# Editing a minibinder against cyclic pyranopterin monophosphate synthase

The starting design was an 89-residue minibinder, modelled with two of its helices lying against a largely helical face of cyclic pyranopterin monophosphate synthase, an enzyme of molybdenum cofactor biosynthesis.

Target sequence: MVDVSGKPATQRRALAEGLVTMNAAAFAAVQDSSKGSGKGNVLSTAELAGVMAAKRTAELIPLCHPLPLTQVNVRLEPEPEWNRVRVRASVSALAPTGVEMEALTAVSAAALTVYDMCKALDRAIRIGGIRLLEKSGGRSGDYRADNDAGPAGEIA

Starting design: GMSVREKIFRAGLKFFNTLDSGTPGEQEVIDLLLELKSANKKEQKKIIKKMLKLLKKSGIISEEQKEVDEKLKEILKDDFGDDDFDDDD

Co-folded model of the target and the binder:
Amino acid sequence: MVDVSGKPATQRRALAEGLVTMNAAAFAAVQDSSKGSGKGNVLSTAELAGVMAAKRTAELIPLCHPLPLTQVNVRLEPEPEWNRVRVRASVSALAPTGVEMEALTAVSAAALTVYDMCKALDRAIRIGGIRLLEKSGGRSGDYRADNDAGPAGEIA
Amino acid sequence: GMSVREKIFRAGLKFFNTLDSGTPGEQEVIDLLLELKSANKKEQKKIIKKMLKLLKKSGIISEEQKEVDEKLKEILKDDFGDDDFDDDD
Repeated sequence: MVDVSGKPATQRRALAEGLVTMNAAAFAAVQDSSKGSGKGNVLSTAELAGVMAAKRTAELIPLCHPLPLTQVNVRLEPEPEWNRVRVRASVSALAPTGVEMEALTAVSAAALTVYDMCKALDRAIRIGGIRLLEKSGGRSGDYRADNDAGPAGEIA
Repeated sequence: GMSVREKIFRAGLKFFNTLDSGTPGEQEVIDLLLELKSANKKEQKKIIKKMLKLLKKSGIISEEQKEVDEKLKEILKDDFGDDDFDDDD
């Protein structure tokens, strides 16, 4: 348990992202589910899962305190060129510690939900590229990742 | 445009965001949002009414909760007719 009793609450923000890559059939199903009135919208279900996870991060990450989040936005954007879904989570709080774990946990849960809903169509779905893009507030200063193109970047 | 289901989902998610973790109504809002995924028009109407009831029980304390209340009532009127007053059961 981290002791924060002597620290002032300040405005904290964090943005994280991740990628869910799949075959063409699964990707088509993600897009179709977002348009139709049929069974289950993959993207909105994953969005809900991400918001739930952000709020429950202290239950999953043992050294995190429960924090009073003021804003949780989870956005899932299909990228047809790569048959993948880009997940981004933005979290805000007035808190004595940062919210980067809440943002990362939100991305992770949303990505797992996409996996779960599409796994019947693709057993080889890949979740990757989970990383912090930005954070602000707090004593350690602001952070911004140097490249939004994704975590894979230049491999060689 | 947004479908009626998506409008309800956006309002309900905003409501969920306003609730503190562990609040009694929090799980009920989650359950309604999950139910919404496969809800037909009649069921969508009932989901809106249940959300409005939960908002009343919570006391509509924040500006965000007032916005949710207004939006859900607007959806009932615009997309389901004027049935706010049909809840006699």

On the binder's first helix, F9, L13 and F16 covered a mostly nonpolar strip that included target L48, V51 and M52. Around them, binder R10 paired with target E47, while binder R5, N17 and L19 made hydrogen bonds to the target. From the second helix, binder I30 met target M52, and binder L33 and L34 met target L48. Just beyond, binder K37 reached target G40 and T45. Every structure and effect on binding described here was computed, not measured in an experiment.

Trial 1. The edit R10->H replaced the first-helix arginine that formed a salt bridge with target E47. The variant was predicted to bind far more weakly than the starting design, which remained the running best. It could not be placed reliably on the target, so there were no new contacts to read. Histidine is shorter than arginine and mostly uncharged, and it probably could not sustain the pairing with the glutamate.

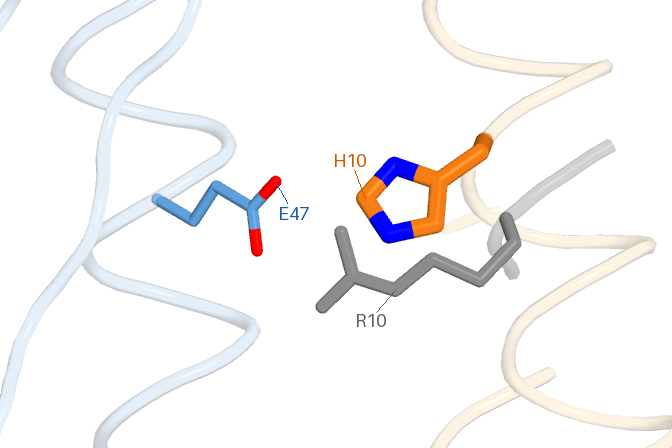
R10->H beside target E47, with the old side chain in gray, the new one in orange and the target residue in blue. Dashes in these pictures mark polar contacts in a single prediction; the text goes by what most predictions agree on, which may be fewer bonds.

Trial 2. Binder F9, which rested on target S44 and L48, received the edit F9->L. Predicted binding was much weaker, and the edit was dropped. No trustworthy arrangement of the complex emerged. Since leucine is also hydrophobic, nonpolar character alone seemed insufficient here, and the ring's flat shape or reach may have mattered.

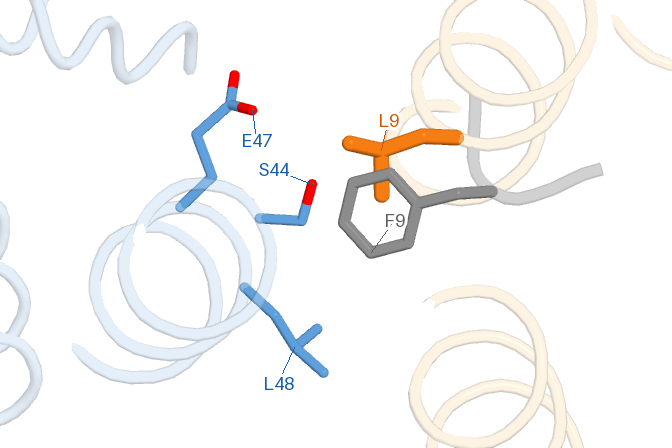
F9->L with target S44, E47 and L48.

Trial 3. Two first-helix edits came together, F9->T and L13->N. Binder F9 had lain against target S44 and L48, and binder L13 against target E47, L48 and V51. The pair was predicted to bind far more weakly and was discarded. The binder's position became uncertain. Small polar side chains plausibly made a poor cover for the nonpolar strip, though the share of each edit could not be separated.

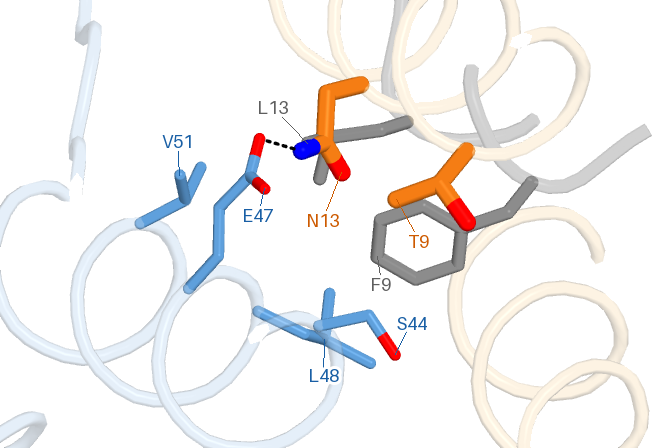
F9->T and L13->N with target S44, E47, L48 and V51.

Trial 4. The edit N17->H fell near the end of the first helix, where the asparagine hydrogen-bonded to the backbone of target V72 and, through its own backbone, to target K55. This design was predicted to bind much more weakly, leaving the running best unchanged. With no dependable model of the bound state, contacts could not explain the result. The polar ring may have failed to reproduce the amide's hydrogen bond while offering little in exchange.

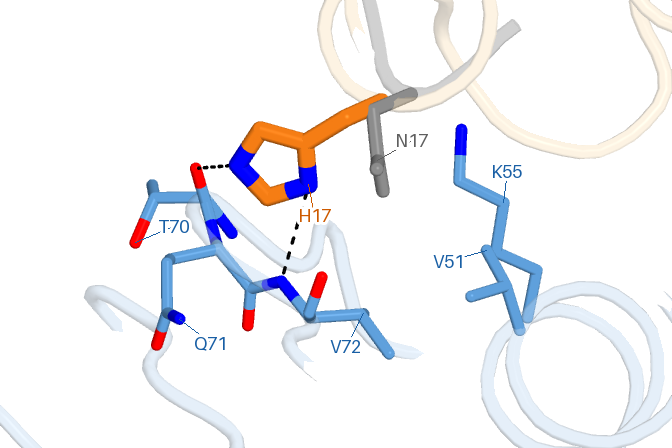
N17->H among target V51, K55, T70, Q71 and V72.

Trial 5. In the loop between the binder's first two helices, S21->V replaced a serine that only grazed target K55. The variant was predicted to bind more tightly and became the running best. The valine settled against target K55 and R56. Lysine and arginine carry their charges at the ends of hydrocarbon stems, and those stems probably gave the small nonpolar side chain a useful surface.

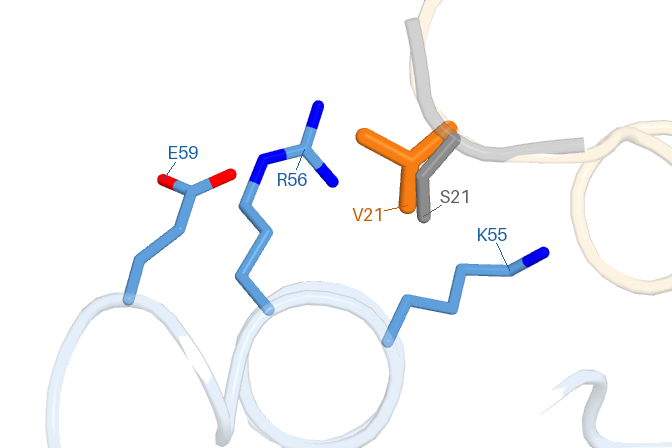
S21->V near target K55, R56 and E59.

Trial 6. With binder V21 in place, N17->F was combined with K37->Y. In the running best, binder N17 touched target V72 and kept its hydrogen bonds, while binder K37, in the loop after the second helix, touched target N41 and hydrogen-bonded to target T45. Tighter binding was predicted, and both edits were carried forward. The phenylalanine spanned from target V51 and K55 to target L69, T70, Q71 and V72. The tyrosine lay along target G40, N41, S44 and T45, bonding to the backbone of the last. Binder E26 also gained a salt bridge with target K55. Broader packing probably outweighed the asparagine's lost hydrogen bonds, with phenylalanine more readily buried than histidine, but neither edit could be credited alone.

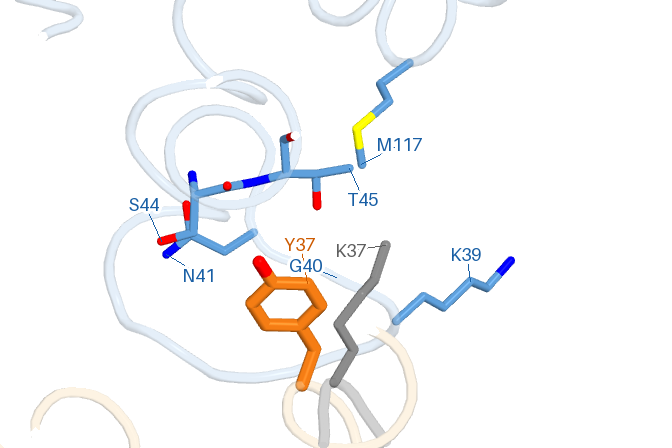
K37->Y with target K39, G40, N41, S44, T45 and M117.

Trial 7. The edit F16->P altered a first-helix residue whose ring sat among target L48, V51, M52 and K55, and whose backbone hydrogen-bonded to that lysine. The result was predicted to bind far more weakly than the running best and was set aside. The modelling found no convincing placement for it. Proline removes the ring and tends to distort helices, so lost packing and a disturbed backbone could both have contributed.

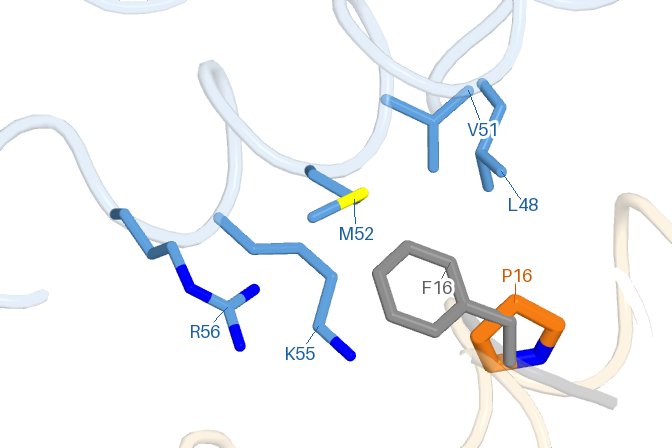
F16->P facing target L48, V51, M52, K55 and R56.

Trial 8. Next, F16->E was paired with G22->A, changing the same ring over the nonpolar strip and a loop glycine that brushed target R56. Much weaker binding was predicted, so neither edit was kept. The glutamate retained the backbone hydrogen bond and packing with target K55 and added a salt bridge to it, but gave up target L48, V51 and M52. The alanine made no lasting contact, and binder R5 lost a hydrogen bond it had been making to the backbone of target G36. The charge pair was probably a poor trade for hydrophobic cover, although replacing the flexible glycine may also have had a cost.

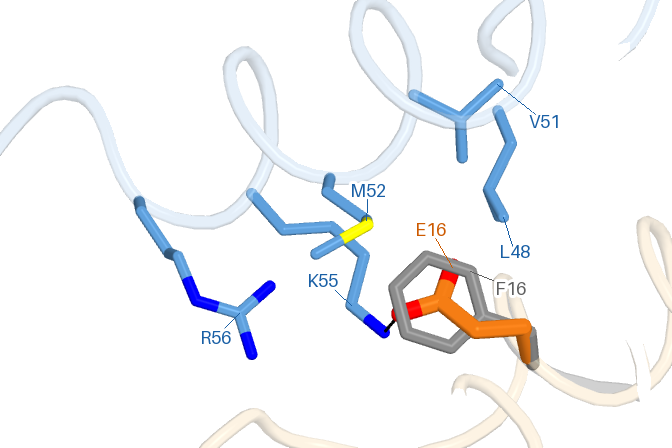
F16->E facing target L48, V51, M52, K55 and R56.

Trial 9. The edit L19->K changed a loop residue that hydrogen-bonded to target K55 through its backbone. The design was predicted to bind far more weakly, and the leucine stayed. That backbone bond survived, while the one from binder R5 to target G36 disappeared, so the local contacts did not explain the large drop. Possibly a positive charge was unwelcome near target K55 and R56, or the leucine helped to shape the binder's loop.

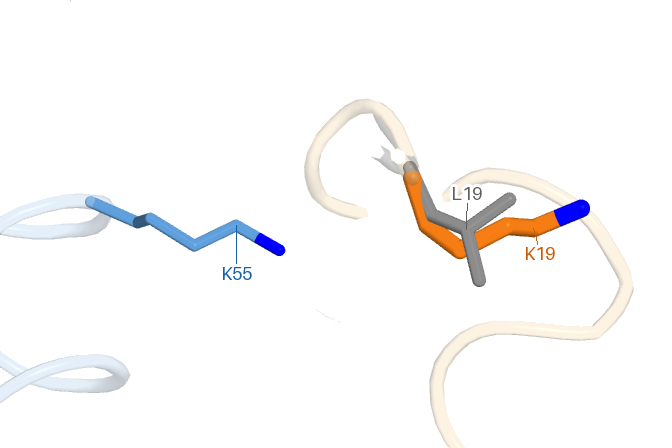
L19->K next to target K55.

Trial 10. On the second helix, L34->S replaced a leucine that leaned on target L48. Predicted binding weakened sharply, and the running best stood. The serine had no consistent contact with the target, and the bond from binder R5 to target G36 was again absent. A short polar side chain likely left a gap in the hydrophobic cluster around target L48.

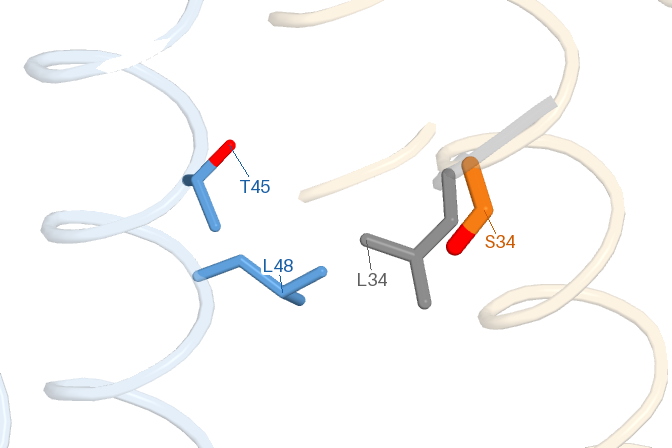
L34->S with target T45 and L48.

Trial 11. The edit Y37->W exchanged the loop tyrosine that covered target G40, N41, S44 and T45 and hydrogen-bonded to the backbone of that threonine. This variant was predicted to bind more tightly and took over as the running best. The tryptophan stayed on target G40, N41 and S44 but left target T45, and binder R5 lost its bond to target G36. These contacts did not account for the gain. They did suggest that the missing bond to target G36 was not enough to explain the earlier setbacks.

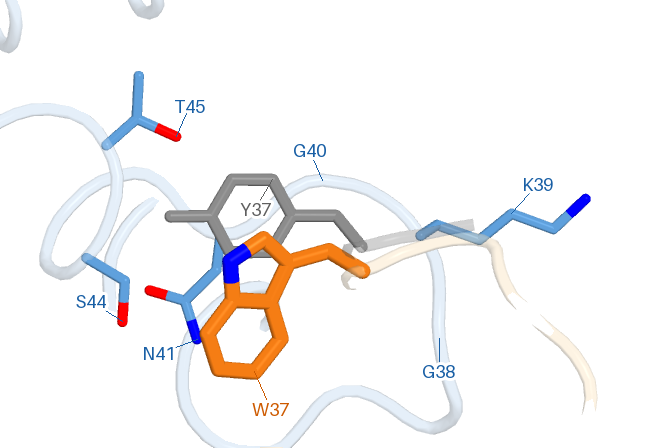
Y37->W alongside target G38, K39, G40, N41, S44 and T45.

Trial 12. The edit L34->V put a smaller, still nonpolar residue in place of the leucine touching target L48. The design was predicted to bind more weakly and was not retained. The valine made no stable contact with the target, and binder F17 lost its packing against target K55. Together with the larger penalty for serine, this suggested that the position needed reach as well as hydrophobicity. Valine's lower preference for helices may have added to the cost.

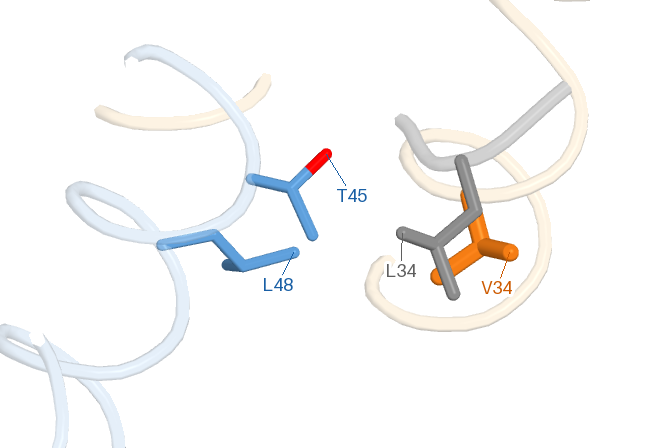
L34->V with target T45 and L48.

Trial 13. With W37->Q, a flexible amide replaced the rings lying on target G40, N41 and S44. Predicted binding was about the same, and the running best kept its tryptophan. The glutamine only skimmed those residues and target T45. Extensive aromatic packing therefore seemed dispensable at this edge of the site, and size alone was unlikely to explain why tryptophan had surpassed tyrosine.

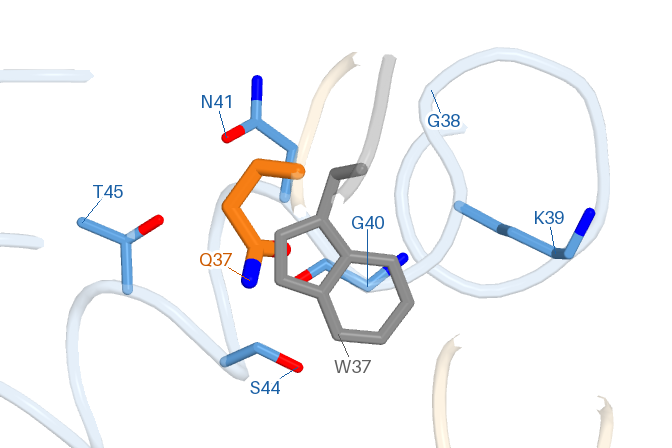
W37->Q alongside target G38, K39, G40, N41, S44 and T45.

Trial 14. The edit F9->H changed a first-helix ring that by now rested only on target S44. The variant was predicted to bind about as tightly as the running best, which stayed as it was. The histidine kept that contact and added a hydrogen bond to target E47. Set beside the leucine result, this pointed to a preference for a flat ring, although leucine had been tried in an earlier design.

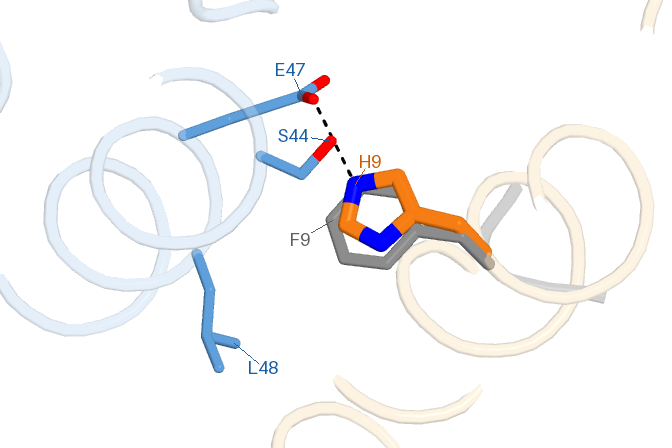
F9->H with target S44, E47 and L48.

Trial 15. The edits R5->K and F9->E were made together on the first helix, where binder R5 lightly touched target S37 and G38 and binder F9 sat on target S44. The combination was predicted to bind far more weakly and was rejected. The lysine found no regular partner. The glutamate hydrogen-bonded to target S44 but brought its negative charge close to target E47. Repulsion and loss of the ring were plausible causes, though a contribution from the lysine could not be excluded.

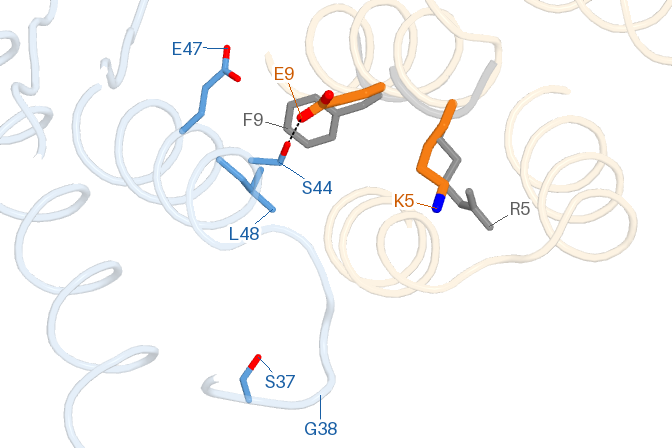
R5->K and F9->E with target S37, G38, S44, E47 and L48.

Trial 16. Here R5->F accompanied L34->V, replacing the arginine at the fringe of target S37 and G38 and the leucine on target L48. Binding was predicted to be much weaker, and both edits were dropped. The phenylalanine made no persistent contact, the valine scarcely reached target L48, and binder E26 lost its salt bridge with target K55. Because L34->V alone had cost less, R5->F probably added to the damage, for reasons the arginine's faint contacts left unclear.

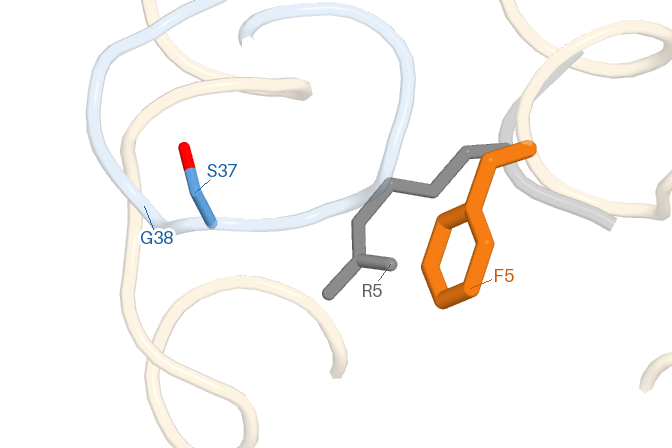
R5->F near target S37 and G38.

The best design overall came from trial 11 and was predicted to bind far more tightly than the start, with a confidently modelled interface. It carried N17->F, S21->V and K37->W, the last by way of tyrosine.

Final design: GMSVREKIFRAGLKFFFTLDVGTPGEQEVIDLLLELWSANKKEQKKIIKKMLKLLKKSGIISEEQKEVDEKLKEILKDDFGDDDFDDDD

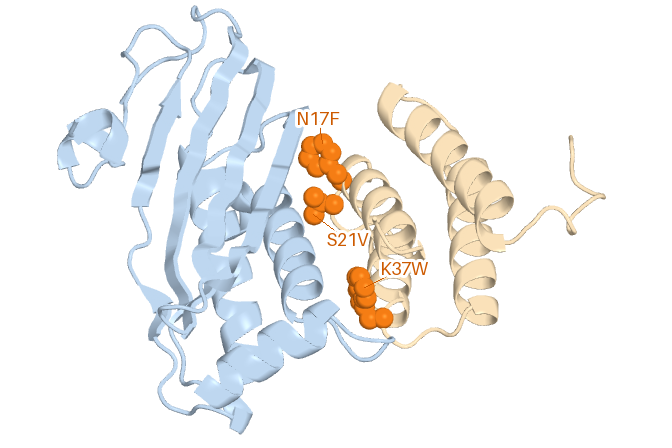
The whole final complex, with the target in pale blue, the binder in pale orange and the side chains changed from the start as orange spheres.

The predictions favored a binder that covered target L48, V51 and M52 with sizeable hydrophobic side chains, supplied by binder L13, F16, I30, L33 and L34. Binder F17 extended that cover toward target V72, though it was never tried alone. Around this core they favored complementary charges, with binder R10 facing target E47 and binder E26 facing target K55 and R56, along with nonpolar residues at binder loop positions 19 and 21. Binder position 9 did best with a flat ring, either phenylalanine or histidine, while position 37 accepted tryptophan or glutamine about equally.

The predictions disfavored histidine at binder positions 10 and 17, leucine at 9, proline at 16, lysine at 19 and shorter side chains at 34. Less directly, the paired edits argued against polar replacements for binder L13 and F16, against a negative charge beside target E47, and against replacing binder R5.